# Editing a nanobody against a Xenorhabdus toxin

The target is a Xenorhabdus RelE/ParE family toxin from a type II toxin-antitoxin system, possibly a single domain.

Target sequence: MSNIRLTETAVRCLEDIESFNALRLSPQKAIKITESLLRESITAISDDPKRYRFNASLLDLGLFVRERLDIDRGYRVLYEIKDDLIYILLFLSTKQDLTDALYRHQILRSLQ

Starting nanobody: EVQLVESGGGLVQAGGSLRLSCVASGIGGYMYTPAWYRQPPGNERDWVATISVALTLYADSVKGRFTVSRDNAKNTLYLQMNSLEPEDTATYYCWDLINEIWGQGTLVTVSS

Predicted structure:
């Protein structure tokens, strides 16, 4: 059992992803995509939390946020490790601009 | 350790109503994308309803009669069952995707 926590922002990202895919595909397929993305992210990150590199742009801002790509689904997962807990911060389409998404979701609260 | 405990089952006449509850305990986070399933006597477990991050889905056989809801503050999933039919007789289970666990089940018997 891993100590993974989803932030409120991460849940909102999943809501957006699921709502978009429900319009494009079907409700059943949208839920399947969201469930698969979430489960595979939890599994992969829990298996080796330090395996994935820090996001370079966020590191330049002094934020130690790691990034995993889910290439098959076309999403990236941003997370951090604090005090042996893993916080999933954001799910984002690889086609979206990361800086714009972070600003929109107010994930850049206090930079210092 | 995570446990799911269903309750609210019992004997009811056709046309009646019951409200099932599924309480999660030992959970470090919230229930995400939980579902209700049912197992009629001598049959396989069938999907009933899902309440996901953005969507609520029902099996065709229960649509319009059953309502799933969630109280995140209490880590409790509900199933309101109205206009019950003898074919709804089953043991009802809750399922949590994040932890991949089942509850112990609660028996619903609908008599003619």

Numbering runs sequentially along each chain. The binder's CDR2 (Ser52 to Leu57) lies against the target's helical surface around Glu18 and Ile31. In CDR1, Tyr32 meets target Leu6 and Val11, while CDR3 reaches target Glu35, Leu38, Arg39 and Ile42.

Every structure and verdict on binding here is computed, not measured. Each step edits the template, meaning the best binder so far, which changes only where stated.

## Step 1

Are serine 52 to tyrosine and leucine 97 to phenylalanine worth making?

Result: Probably not; predicted binding falls sharply. Ser52 hydrogen-bonds to target Glu18, and Leu97 rests against target Glu35 and Arg39. With both enlarged, no reliable pose emerges, and the pairing hides which is responsible.

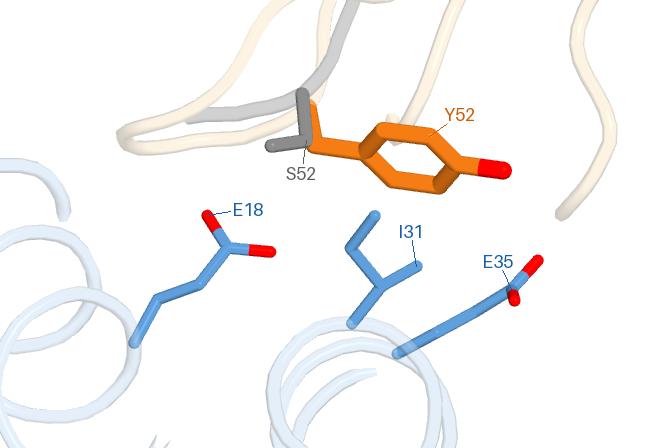
Serine 52 to tyrosine near target Glu18, Ile31 and Glu35, with the old side chain gray, the new orange and target residues blue. These views use one predicted model apiece and draw its polar contacts as dashes; the text goes by what most predictions agree on, which may be fewer bonds.

## Step 2

Does leucine 55 to asparagine undermine the template?

Result: Yes, weaker binding is predicted. Leu55 covers target Glu18, Ala22, Pro27 and Ile31. Asparagine leaves the pose uncertain, plausibly because a polar amide suits this largely nonpolar patch poorly.

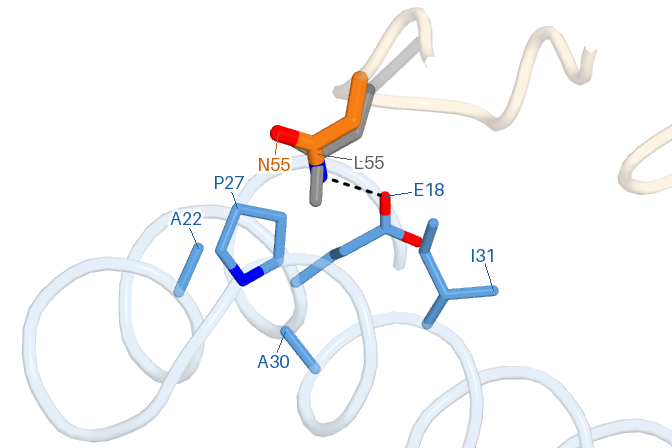
Leucine 55 to asparagine near target Glu18, Ala22, Pro27 and Ile31.

## Step 3

Briefly, what do leucine 57 to asparagine and leucine 97 to arginine do?

Result: They greatly impair predicted binding. No dependable pose remains. Asparagine may suit target Pro27 and Ile31 less than leucine, and arginine may repel target Arg39, but neither effect is isolated.

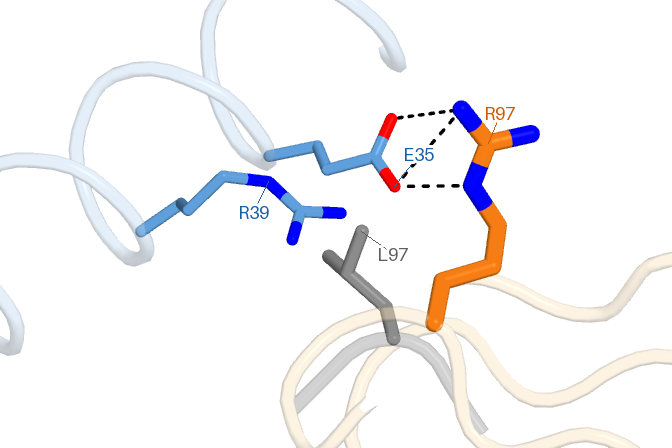
Leucine 97 to arginine near target Glu35 and Arg39.

## Step 4

Do tyrosine 32 to aspartate and leucine 97 to threonine pay off?

Result: Probably not; binding is predicted to fall. Asp32 gives up the ring's contacts with target Leu6 and Val11 and only grazes Leu38. Thr97 keeps target Glu35 and makes a backbone hydrogen bond to Arg39. Placing a charge on a hydrophobic surface may be the cost.

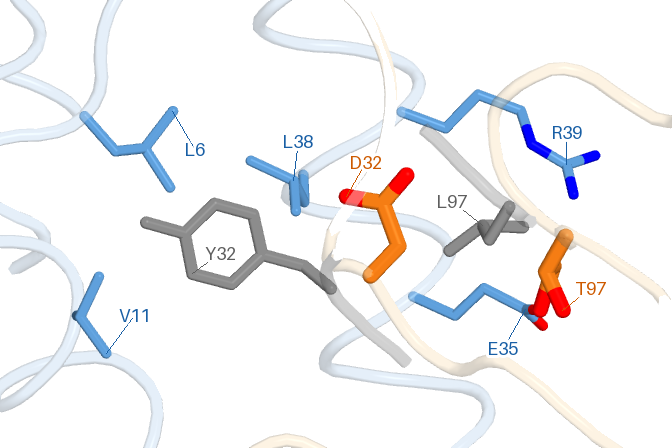
Both edits, at 32 and 97, near target Leu6, Val11, Glu35 and Arg39.

## Step 5

Does serine 52 to tyrosine alone weaken the template?

Result: Yes, severely, in the prediction. Serine fits against target Glu18 and Ile31, whereas tyrosine yields no trustworthy pose, suggesting too little room for a ring. This edit alone could account for step 1.

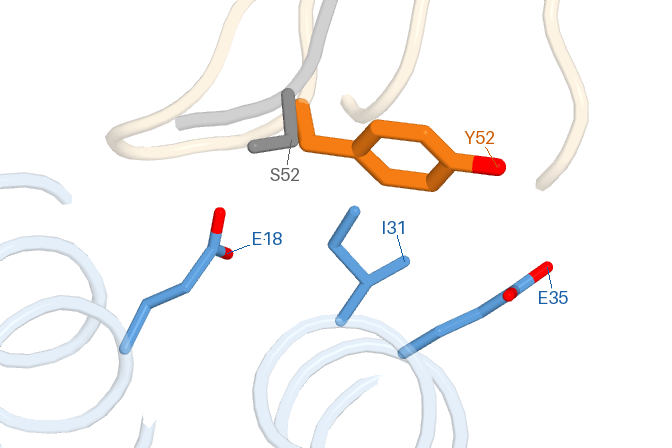
Serine 52 to tyrosine near target Glu18, Ile31 and Glu35.

## Step 6

What do leucine 97 to isoleucine and isoleucine 98 to leucine mean for binding?

Result: They impair it, as modelled. Ile97 retains target Glu35 and Arg39, but Leu98 holds Ile42 without Leu38. Binder Ala54 also loses its backbone bond to target Glu18. Since composition is unchanged, side-chain shape seems to matter.

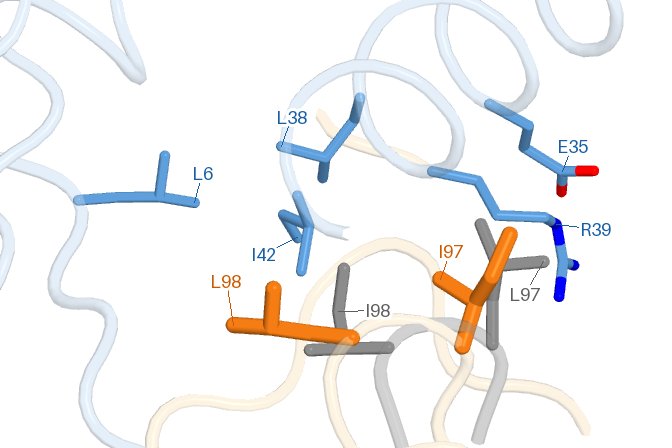
The leucine and isoleucine exchange at 97 and 98, near target Glu35, Leu38, Arg39 and Ile42.

## Step 7

Is leucine 55 to glycine worth it?

Result: Probably not; a drop in binding is predicted. Gly55 abandons the patch around target Pro27 and Ile31, and the pose shifts. A new salt bridge from binder Glu1 to target Arg5 apparently cannot compensate.

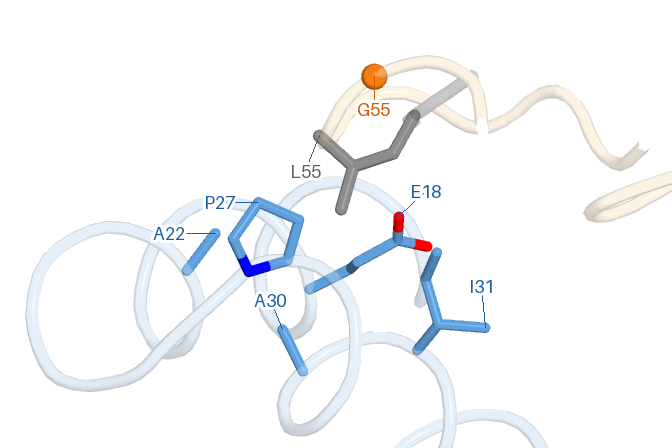
Leucine 55 to glycine near target Glu18, Ala22, Pro27 and Ile31.

## Step 8

Does valine 53 to phenylalanine undermine the template?

Result: No, it builds on it, with stronger predicted binding. Valine touches target Leu14, Glu15 and Glu18. Phenylalanine extends to Val11, Thr34 and Leu38 and bonds to Glu18 through its backbone, probably filling a hydrophobic hollow between helices. This becomes the template.

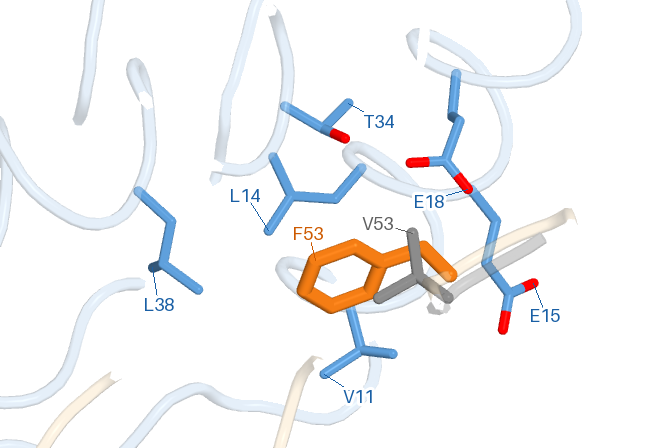
Valine 53 to phenylalanine among target Val11, Leu14, Thr34 and Leu38.

## Step 9

Briefly, how does phenylalanine 53 to methionine fare?

Result: It sharply impairs predicted binding. Methionine keeps target Leu14, Glu15 and Thr34 but misses Val11 and Leu38. A flexible chain seems a poor substitute for the broad ring.

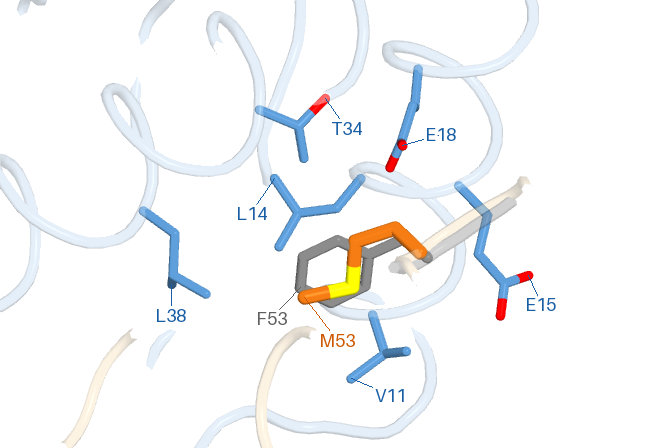
Phenylalanine 53 to methionine among target Val11, Leu14, Thr34 and Leu38.

## Step 10

Is phenylalanine 53 to lysine worth making?

Result: Probably not; a large loss of binding is predicted. Lysine lies along target Glu15 and Glu18 without forming a salt bridge, and the pose moves. It leaves the hydrophobic hollow, where a charge is likely unwelcome.

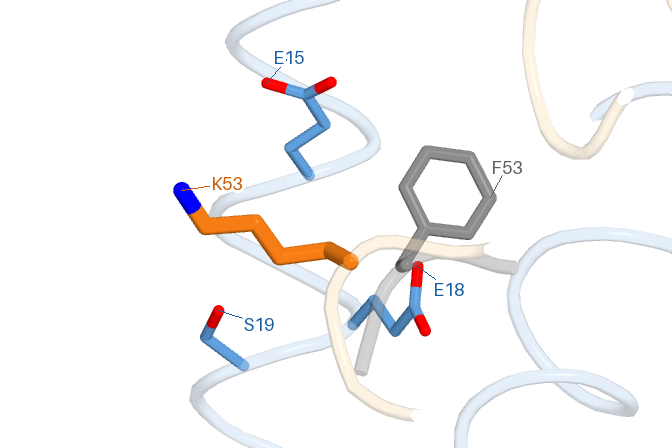
Phenylalanine 53 to lysine near target Glu15, Glu18 and Ser19, with the old binder laid onto the new pose.

## Step 11

Do tyrosine 32 to phenylalanine and leucine 97 to valine set the template back?

Result: No, predicted binding keeps pace. Phe32 retains target Leu6 and Leu38 but not Val11, and Val97 retains Glu35 but not Arg39. The tyrosine hydroxyl looks dispensable, though the edits could offset each other. Neither is kept.

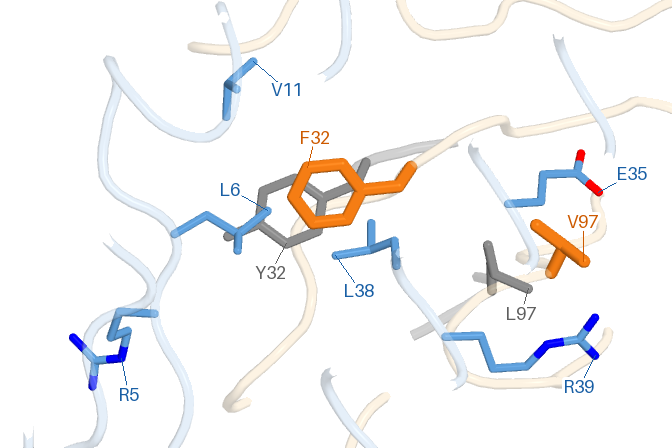
Both edits, at 32 and 97, near target Leu6, Val11, Glu35 and Arg39.

## Step 12

What does asparagine 99 to arginine do for binding?

Result: It improves it, as modelled. Asparagine only brushes target Met1, while the longer arginine settles against it. Neighboring binder Ile98 gains target Glu35 and a backbone bond to Arg39, which may outweigh contacts lost in CDR1 and CDR2. This becomes the template.

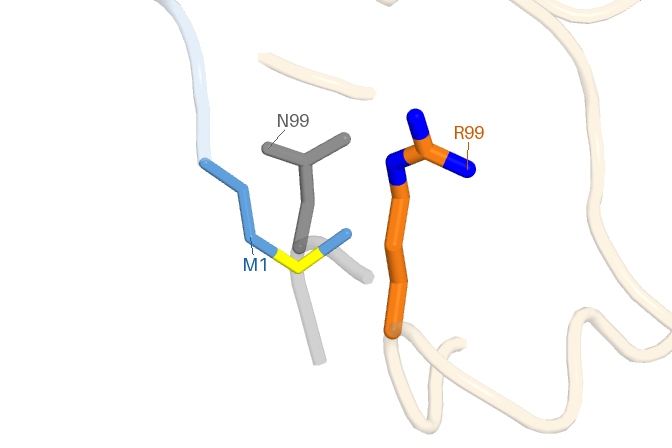
Asparagine 99 to arginine near target Met1.

## Step 13

Are glycine 29 to alanine and glutamate 100 to glutamine worthwhile?

Result: Probably not; binding is predicted to weaken. Position 29 loses a faint contact with target Arg5. Neutral Gln100 forfeits the salt bridge to target Arg39, the likelier cause, although the edits are not separated.

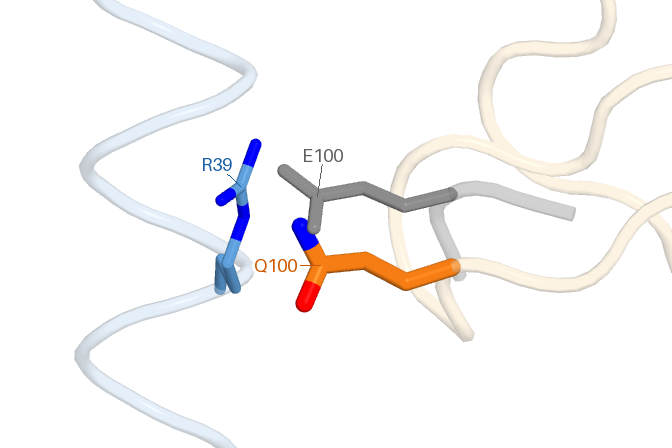
Glutamate 100 to glutamine near target Arg39.

## Step 14

Does leucine 55 to alanine undercut the template?

Result: Yes, predicted binding declines. Alanine just skims target Glu18 and misses Ala22, Pro27 and Ile31. Together with asparagine and glycine, this suggests the patch needs nonpolar bulk.

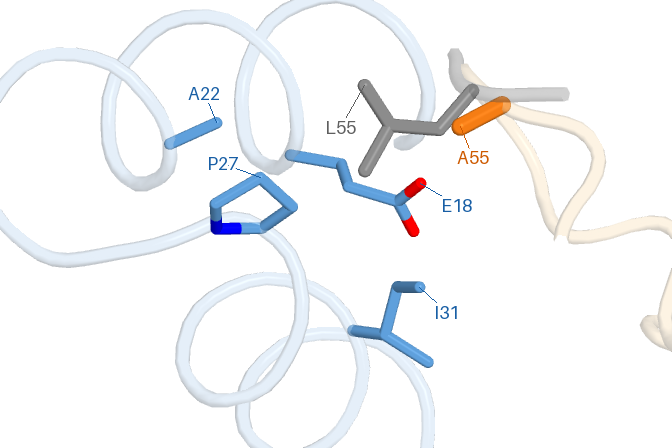
Leucine 55 to alanine near target Glu18, Ala22, Pro27 and Ile31.

## Step 15

In short, how does leucine 57 to tyrosine fare?

Result: It greatly impairs predicted binding. Tyrosine trades target Pro27 for Gln28 and Ile31. CDR1 gains contacts, but binder Phe53 loses target Val11 and binder Leu55 loses target Ala22, so the ring may unseat its neighbors.

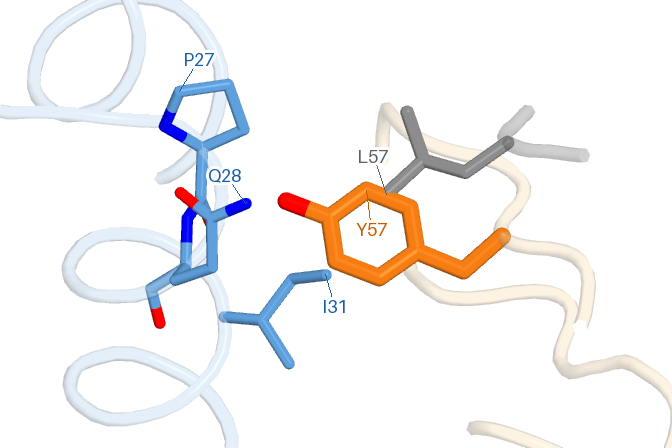
Leucine 57 to tyrosine near target Pro27, Gln28 and Ile31.

## Step 16

Does arginine 99 to threonine pay off?

Result: Probably not; predicted binding drops steeply. Threonine makes no lasting contact with target Met1, and binder Ile98 loses its backbone bond to target Arg39. Length may help here, but these changes hardly explain so large a fall.

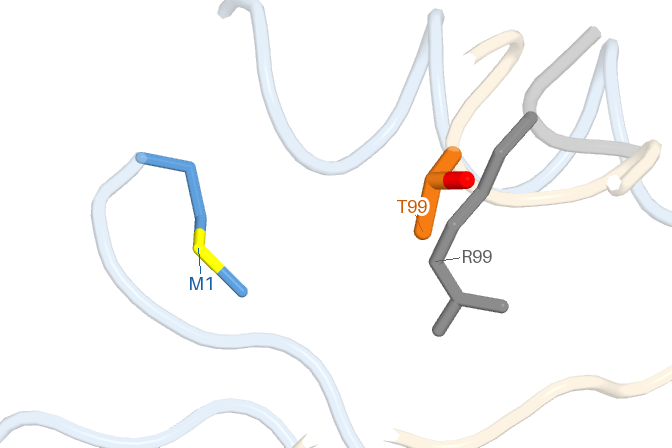
Arginine 99 to threonine near target Met1.

## Step 17

Does tyrosine 32 to leucine undermine the template?

Result: Yes, weaker binding is expected. Tyrosine spans target Leu6 and Leu38, while leucine holds neither. Since phenylalanine reaches both, an aromatic ring seems to matter more than hydrophobicity alone.

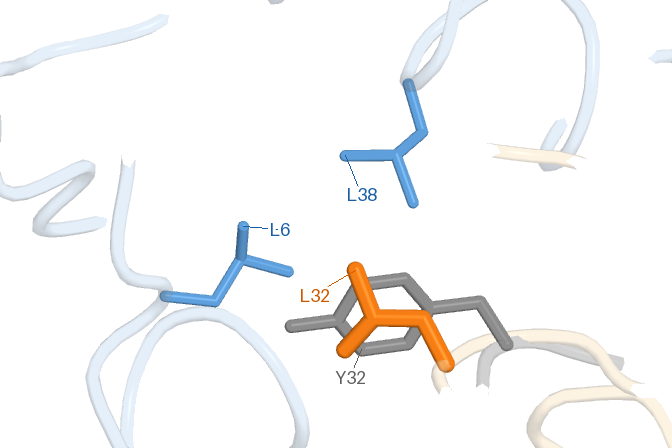
Tyrosine 32 to leucine near target Leu6 and Leu38.

## Step 18

Briefly, what do serine 52 to glycine and leucine 97 to alanine do?

Result: They improve predicted binding. Gly52 gives up serine's hydrogen bond to target Glu18, while Ala97 preserves the Glu35 contact and backbone bond to Arg39. Binder Thr50 now meets target Ile31, and binder Leu55 regains its backbone bond to Glu18, though Arg99 leaves target Met1. Smaller residues may allow closer seating, but neither earns separate credit. Both enter the template.

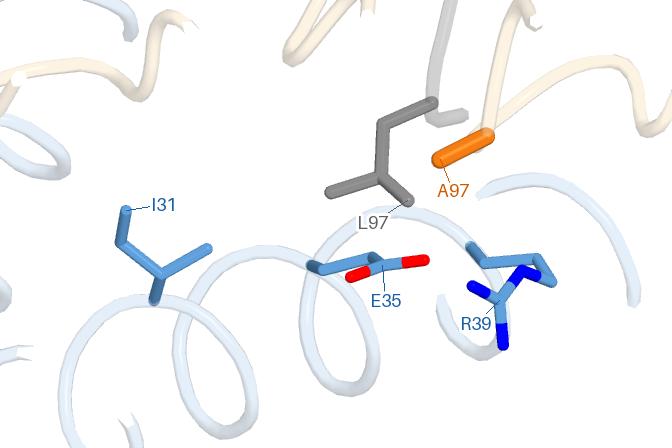
Leucine 97 to alanine near target Ile31, Glu35 and Arg39.

## Step 19

Is phenylalanine 53 to leucine worth it?

Result: Probably not; binding is predicted to fall. Like methionine, leucine touches target Leu14, Glu15 and Thr34 but misses Val11 and Leu38, apparently lacking the ring's reach.

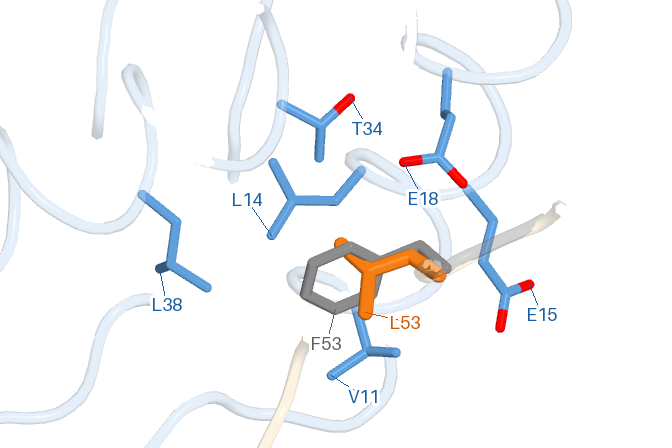
Phenylalanine 53 to leucine among target Val11, Leu14, Thr34 and Leu38.

## What does this target want from a binder?

The best design comes from step 18 and carries Gly52, Phe53, Ala97 and Arg99. Its modelled interface is confident, and its predicted binding far exceeds that of the start.

Final sequence: EVQLVESGGGLVQAGGSLRLSCVASGIGGYMYTPAWYRQPPGNERDWVATIGFALTLYADSVKGRFTVSRDNAKNTLYLQMNSLEPEDTATYYCWDAIREIWGQGTLVTVSS

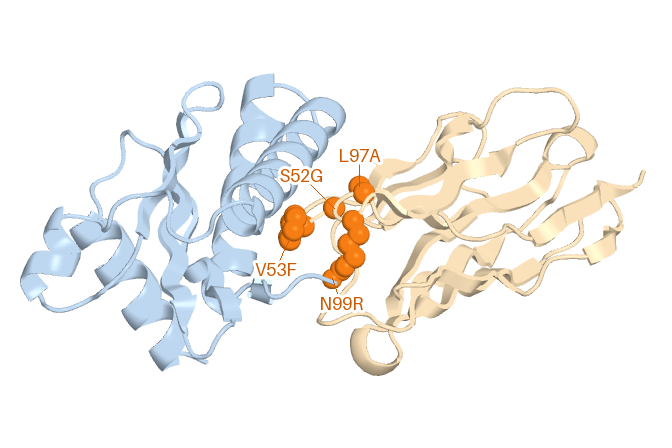
The final complex, target pale blue and binder pale orange, with side chains that differ from the start as orange spheres.

The predictions favor a hydrophobic CDR2: phenylalanine at 53 reaching target Val11, Leu14 and Leu38, and leucines at 55 and 57 covering target Pro27 and Ile31. The backbone from 53 to 55 hydrogen-bonds to target Glu18. Position 32 appears to need an aromatic ring against target Leu6 and Leu38.

Small residues at 52 and 97 are favored as a pair. In CDR3, the predictions support arginine at 99, for reasons the final contacts leave unclear. More tentatively, they support isoleucine at 98 and glutamate at 100, both beside target Arg39.

They argue against tyrosine at 52 or 57, shortening 32, 55 or 99, and replacing the ring at 53 with an aliphatic or charged chain.